# Sequence variants of a nanobody designed against the NrdR ATP-cone domain

The target was the ATP-cone domain of the transcriptional repressor NrdR from Crocosphaera subtropica.

Target sequence: ITVIKHDGKKESFDASKLLRGMVRACEKTGISHQRLETIVDDIEAYLQQRPQREVTTHEIGQLVLKYLREENEVAYIRFASVYGRFKGIKD

Starting nanobody, numbered sequentially along the chain: QLQLVESGGGLVQAGGSMRLSCAASGSVIIYRMGWHRQAPGKQRELVAAIFAARINYDDSVKGRFTISRDNTKNTVYLQMNSLKVEDTAVYYCARRFVHLPNYRYWGQGTQVTVSS

Co-folded model of the target and the binder:
């Protein structure tokens, strides 16, 4: 899975990097580390089932928001705030 | 809280067709969605499931039932053709994370009765 950043540069999908970014963004929201791990694993599985091997950082951010909206409203709001400021850089 | 609401059940004669719907108050595309059924005196069993582009069916319904979804309406469907009396059951819609073994959310169920 290849990630296309906002500036057009490419890097491999890194689940650990995504998780670290989510943990930082969701501090003190009440969402568990284990739930964030599950979300990252499900995002990876979803991307692997697609015919495309490429995904944008924007698309990954939207997937994270879809999960968080249903799991923890405070986490959703905090992630959305950070996501809107740092499109193209996810950590 | 996520709500799953099944509809479309009822009485149908053997050989007939019926379409079930499951309206979700949240996303259906990024989760594993499943149709399960429970006949009187039996355990609830998986009938069909969908996650991203992957679809699975129980062997007893392959070729007769089709699962699909409409992501813009957050709705999952079960088209049931060539119905048999043994398909009589309460049908449930459910949603889970792919990486968790248990369904976290279930609908209330819709009764399907197939008469001979």
């Amino acid at each position: 899975i290849t990630v296309i950043k906002h500036d057009g540069k490419k890097e491999s999908f890194d689940a650990s990097k995504l998780l670290r970014g989510m943990v930082r963004a969701c501090e003190k929201t009440g969402i568990s580390h284990q739930r964030l791990e599950t979300i990252v694993d499900d995002i990876e599985a979803y991307l692997q089932q697609r015919p495309q091997r490429e995904v944008t950082t924007h698309e990954i951010g939207q997937l994270v928001l879809k999960y968080l909206r249903e799991e923890n409203e405070v986490a959703y709001i905090r992630f959305a705030s950070v996501y809107g400021r740092f499109k193209g850089i996810k950590d | 809280q996520l709500q799953l609401v099944e509809s479309g059940g009822g009485l149908v004669q053997a050989g007939g067709s019926m379409r079930l719907s499951c309206a979700a108050s949240g996303s259906v595309i990024i989760y594993r969605m499943g149709w399960h059924r429970q006949a009187p005196g039996k355990q609830r069993e998986l009938v069909a499931a969908i996650f991203a582009a992957r679809i699975n069916y129980d062997d007893s319904v392959k070729g007769r039932f089709t699962i699909s979804r409409d992501n813009t309406k957050n709705t999952v469907y079960l088209q049931m053709n060539s119905l048999k009396v043994e398909d009589t059951a309460v049908y449930y819609c459910a949603r889970r994370f792919v990486h968790l073994p248990n369904y976290r959310y279930w609908g209330q169920g819709t009764q399907v009765t197939v008469s001979s």

All structures and outcomes described here were computed predictions, and none was measured in a laboratory.

Step 1. The binder was changed by Arg32→Tyr in CDR1 and Tyr103→Gln in CDR3, and predicted binding was greatly enhanced. Neither old residue had a steady target contact, nor did Tyr32, and Gln103 only grazed target Arg35. Elsewhere, binder Val98 settled against target Asp42, while Leu100 loosened from target Thr38. Binder Arg104 lost both its salt bridge to target Glu71 and its proximity to the like-charged Arg35. Reduced repulsion may have helped, but neither swap could be credited alone. This variant became the parent sequence.

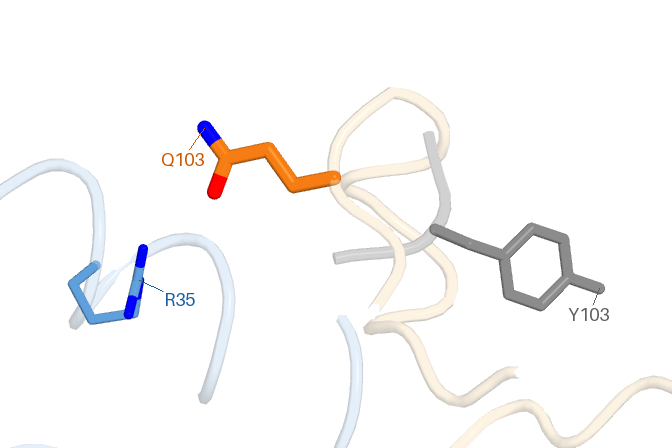
Tyr103→Gln is shown near target Arg35, with the old binder laid onto the new pose, the old side chain in gray, the new one in orange and the target residue in blue. Throughout, dashed lines are the polar contacts of just the one model drawn; only those that persist from model to model count as bonds in the text.

Step 2. In silico, the CDR3 swaps Phe97→Asp and Leu100→Asp sharply lowered affinity. Phe97 had rested against target Arg35, Thr38, Ile39, Asp42, Tyr67 and Glu71, whereas Leu100 had only brushed Arg35 and Thr38. The variant could not be placed reliably on the target. Losing the ring and adding negative charge near target Asp42 were plausible causes.

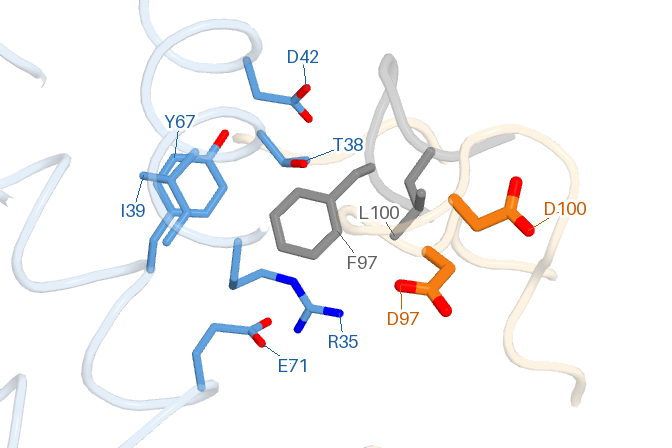
Phe97→Asp and Leu100→Asp are laid onto the parent's pose beside target Arg35, Thr38, Ile39, Asp42, Tyr67 and Glu71.

Step 3. With Phe51→Val in CDR2, the complex was predicted to form far less readily. Phe51 had lain against Ala45, Tyr46 and Gln49 on a target helix, and the variant yielded no dependable pose. Valine is also hydrophobic, but it was probably too short to cover the surface reached by the ring.

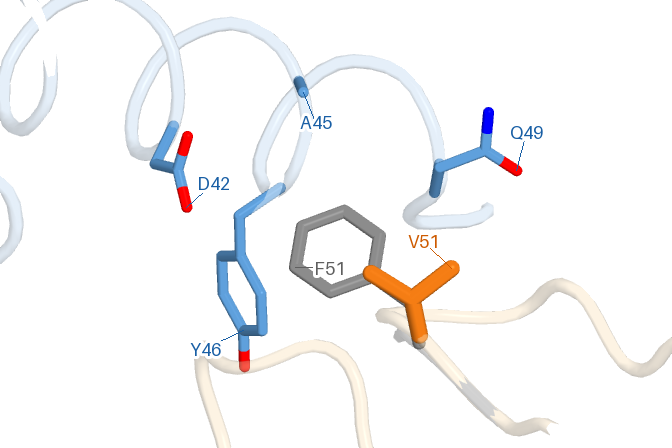
Phe51→Val is laid onto the parent's pose beside target Asp42, Ala45, Tyr46 and Gln49.

Step 4. Binding was modelled for the CDR1 variant Ile29→Glu, and the result was a gain over the parent sequence. Ile29 had made only glancing contact with target Tyr46. Glu29 formed a hydrogen bond to that tyrosine and a salt bridge to target Lys66, suggesting that a carboxylate made use of polar groups that isoleucine could not engage. Binder Leu100 also returned to target Thr38, and Phe97 drew away from target Glu71. The swap was carried into the new parent sequence.

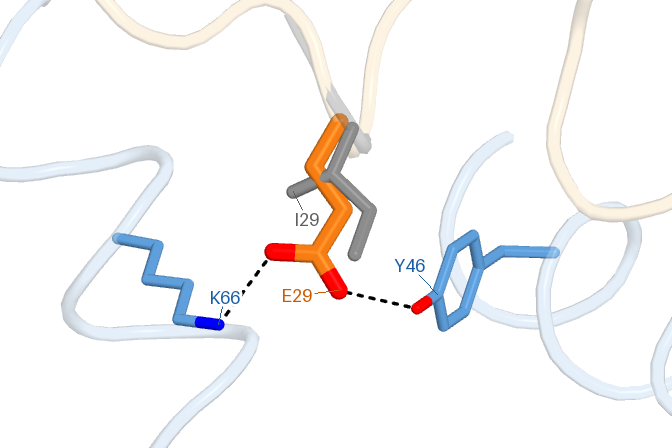
Ile29→Glu is shown with target Tyr46 and Lys66.

Step 5. The binder received Phe97→Lys, and a large impairment of predicted binding followed. Lysine formed a salt bridge with target Glu71, but it sat near the positive Arg35 of the target and did not reproduce the ring's broad packing. The adjacent binder residue, Val98, lost its backbone hydrogen bond and packing with target Asp42. The new ion pair apparently could not offset these costs.

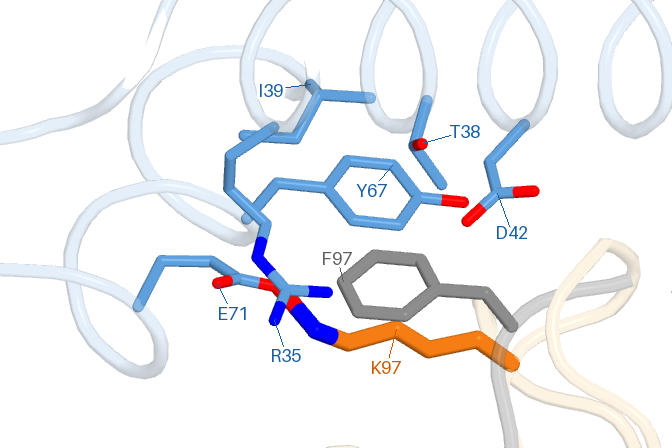
Phe97→Lys is shown among target Arg35, Thr38, Ile39, Asp42, Tyr67 and Glu71.

Step 6. Together, Tyr31→Asn in CDR1 and Arg54→Asn in CDR2 were computed to lower affinity greatly. In the parent, Tyr31 leaned on target Tyr67 and Arg54 on target Gln49. No trustworthy arrangement emerged for the variant. The shorter asparagines may have failed to reach these partners, although their separate effects were not resolved.

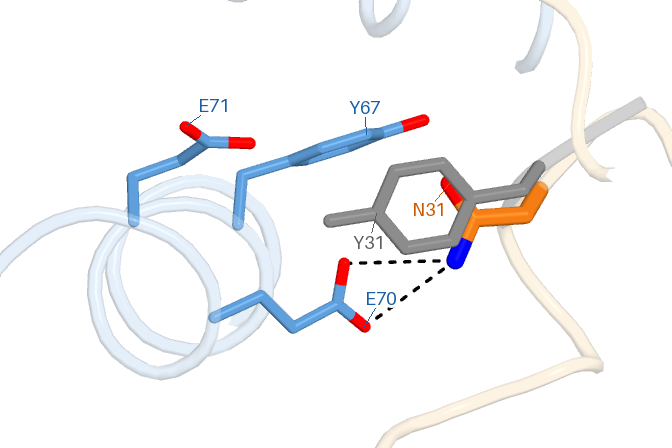
Tyr31→Asn is shown with target Tyr67, Glu70 and Glu71.

Step 7. With Phe97→Arg and Val98→Pro, the complex was expected to form less readily. Arg97 kept much of the ring's packing, hydrogen-bonded to target Thr38 and formed salt bridges with target Asp42 and Glu71, but it lay near the like-charged Arg35. Pro98 still touched Asp42 but, having no amide hydrogen, lost the backbone hydrogen bond. Binder Ser27 also lost its hydrogen bond to target Glu70, and Glu29 its salt bridge to target Lys66. These costs seemed to outweigh the added contacts.

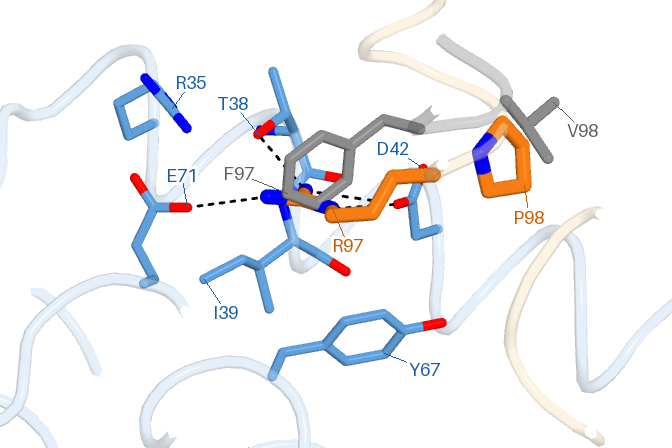
Phe97→Arg and Val98→Pro are shown with target Arg35, Thr38, Ile39, Asp42, Tyr67 and Glu71.

Step 8. For the Gln103→His variant, modelled binding was on a par with the parent sequence. The faint contact of Gln103 with target Arg35 disappeared, and histidine found no lasting partner, consistent with a position at the margin of the interface. Gln103 was retained.

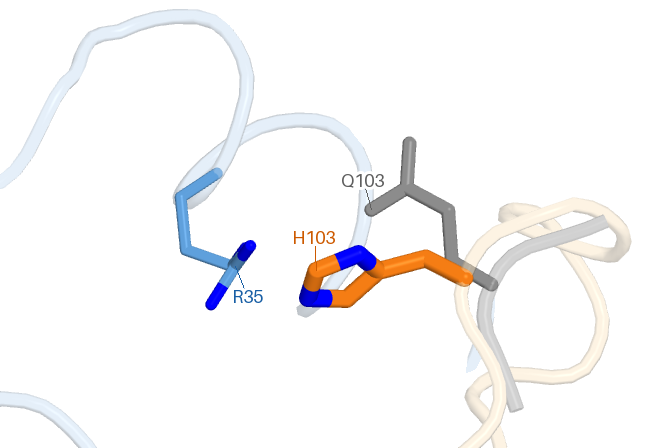
Gln103→His is shown near target Arg35.

Step 9. CDR1 was altered by Ile30→Phe, which impaired predicted binding. Phe30 preserved isoleucine's contacts with target Lys66 and Tyr67, including the backbone hydrogen bond to Tyr67, and also reached target Tyr46 and Leu63. However, binder Glu29 lost its salt bridge to Lys66. The larger ring may have gained its extra packing at its neighbour's expense.

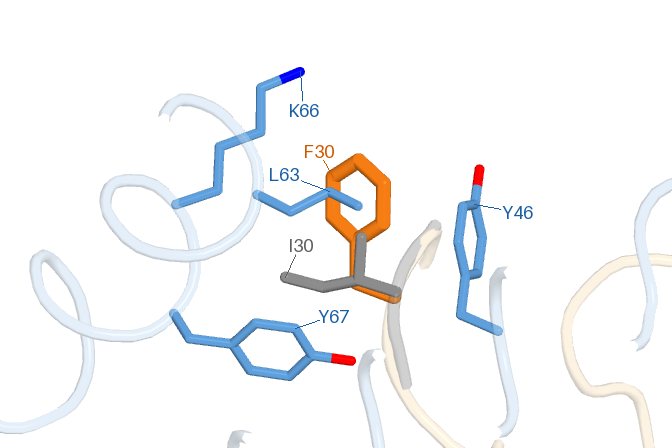
Ile30→Phe is shown with target Tyr46, Leu63, Lys66 and Tyr67.

Step 10. In silico, Tyr31→His with Val98→His lowered affinity. His31 stayed against target Tyr67. His98 kept the backbone hydrogen bond to target Asp42, but its packing moved from that residue to Ala45. Either the smaller ring at binder position 31 or the displaced contact at position 98 could have been responsible.

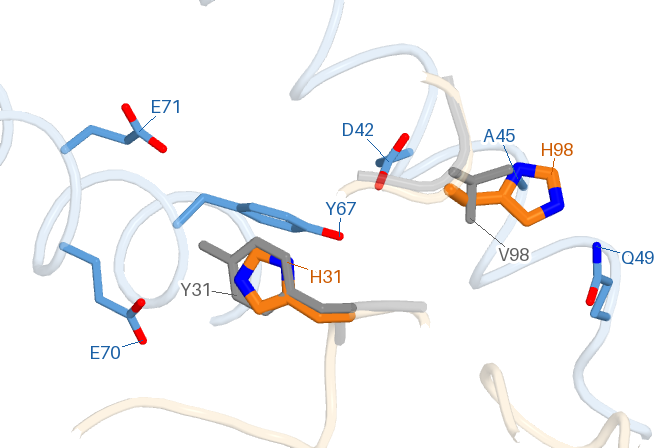
Tyr31→His and Val98→His are shown with target Asp42, Ala45, Gln49, Tyr67, Glu70 and Glu71.

Step 11. When CDR1 underwent Gly26→His, the complex was predicted to form much less readily. Gly26 had scarcely reached target Glu70, whereas histidine lay against it, and no contact was lost elsewhere. The contacts therefore did not explain the result. Glycine may have allowed a loop conformation that is difficult for residues with side chains.

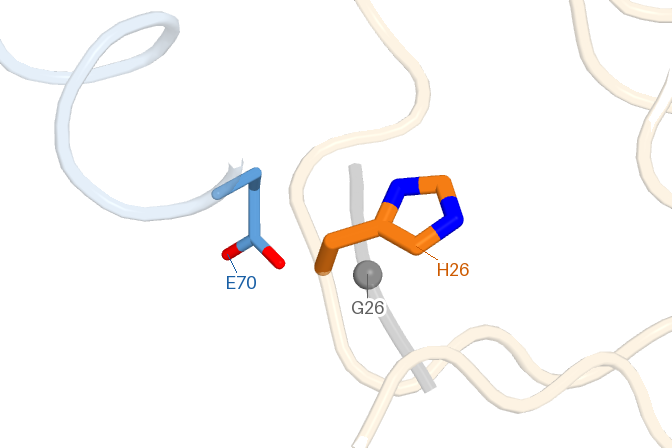
Gly26→His is shown beside target Glu70.

Step 12. Binding was computed for Arg54→Thr with Leu100→Val, and the result was parity with the parent sequence. Thr54 replaced arginine's packing against target Gln49 with a hydrogen bond, and Val100 met target Thr38 as leucine had. Binder Ala53 gained a backbone hydrogen bond to Gln49, while Phe97 lost contact with target Ile39. The exchanges appeared to balance, and neither swap was kept.

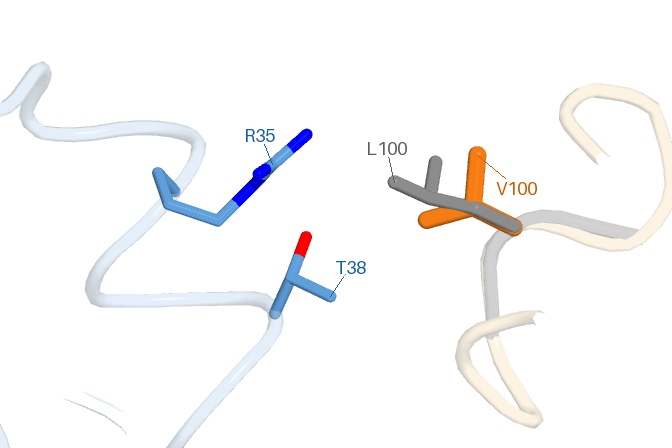
Leu100→Val is shown with target Arg35 and Thr38.

Step 13. The binder was changed by Phe51→Arg, and predicted binding was severely impaired. The variant had no well-defined position on the target. Arginine has the length that valine lacked, but its flexible, charged side chain was probably a poor substitute for a flat ring against target Ala45, Tyr46 and Gln49.

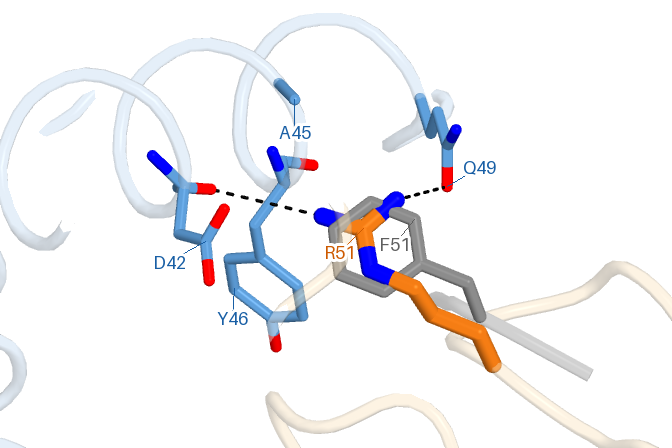
Phe51→Arg is shown with target Asp42, Ala45, Tyr46 and Gln49.

Step 14. Glu29→Asp left computed affinity essentially unaltered. The shorter acid kept the salt bridge to target Lys66 but lost the hydrogen bond to target Tyr46. Binder Ile30 gained contact with Tyr46, and Ser27 added a hydrogen bond to target Glu70. This suggested that charge mattered more than length here, although the new contacts may have compensated. Glu29 remained in the parent sequence.

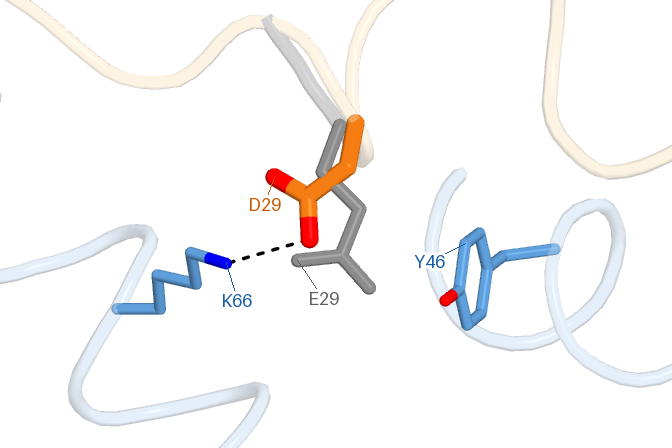
Glu29→Asp is shown with target Tyr46 and Lys66.

Step 15. With Gly26→Ile and Phe97→Pro, the complex was expected to form far less readily. No reliable pose was obtained. The variant lacked both the glycine beside target Glu70 and the ring that had spanned target Arg35, Thr38, Ile39, Asp42 and Tyr67, and proline may also have distorted CDR3. Each position had been sensitive to a single swap, so either could have contributed.

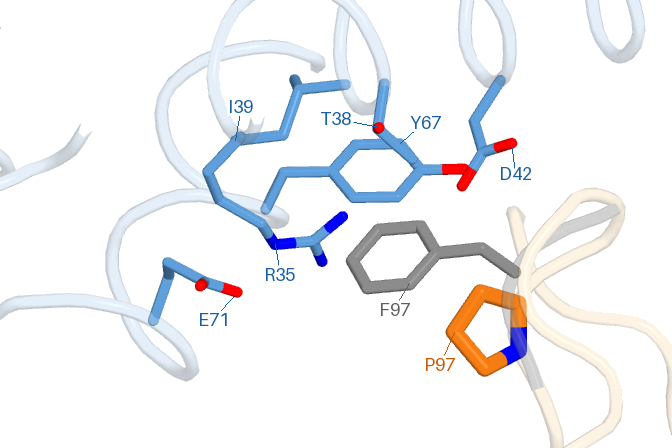
Phe97→Pro is shown among target Arg35, Thr38, Ile39, Asp42, Tyr67 and Glu71.

Step 16. For Tyr31→Leu with Leu100→Tyr, modelled binding showed a large loss relative to the parent sequence. Leu31 stayed on target Tyr67 and added Glu70, while Tyr100 extended beyond target Thr38 to Asp41 and Glu37, hydrogen-bonding to the latter. The pose shifted, bringing binder Leu2 onto target Glu70. Binder Glu29 lost its bonds to target Tyr46 and Lys66, and Ala52 parted from target Gln49. The shift probably cost more than the new contacts supplied, but it could not be assigned to one swap.

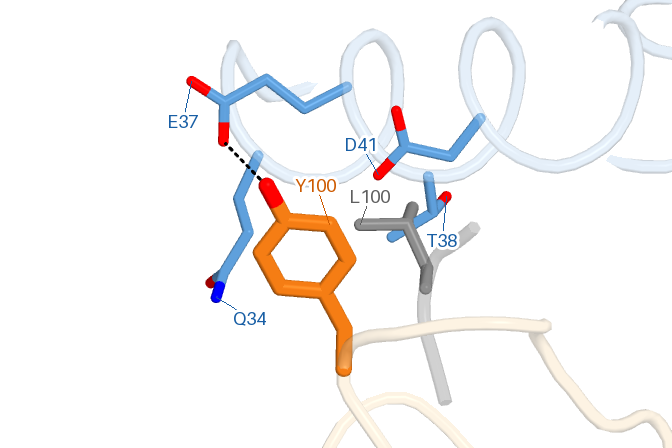
Leu100→Tyr is shown with target Gln34, Glu37, Thr38 and Asp41, with the old binder laid onto the new pose.

The best design overall came from step 4 and carried Ile29→Glu, Arg32→Tyr and Tyr103→Gln. Its predicted binding was far better than that of the starting nanobody, and its interface was modelled with confidence.

Final sequence: QLQLVESGGGLVQAGGSMRLSCAASGSVEIYYMGWHRQAPGKQRELVAAIFAARINYDDSVKGRFTISRDNTKNTVYLQMNSLKVEDTAVYYCARRFVHLPNQRYWGQGTQVTVSS

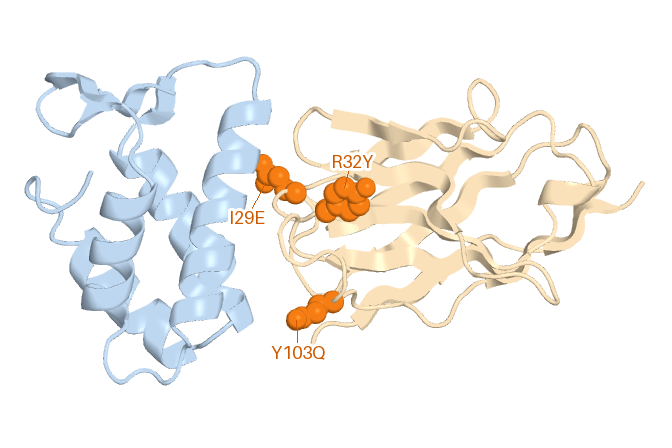
The whole final complex is shown with the target in pale blue, the binder in pale orange and the side chains that differ from the start as orange spheres.

On this helical target surface, the predictions favored aromatic packing supported by polar contacts. Binder Phe97 covered target Arg35, Thr38, Ile39, Asp42 and Tyr67, and binder Phe51 covered target Ala45, Tyr46 and Gln49. Every variant lacking either ring fared worse. An acid at binder position 29, either Glu or Asp, suited target Lys66. The favored interface also included backbone hydrogen bonds from binder Val98 and His99 to target Asp42, and polar links from binder Ser27 and Arg95 to target Glu70.

Within the binder, the predictions further favored Gly26, Ile30 and the pairing of Tyr32 with Gln or His at position 103. Tyr31 and Val98 were also preferred, although they were only varied alongside other positions, and Thr54 with Val100 was tolerated. The predictions disfavored charged or small residues in place of either phenylalanine, proline at position 97 or 98 in the combinations tried, and added bulk that gained contacts while the salt bridge to target Lys66 was lost.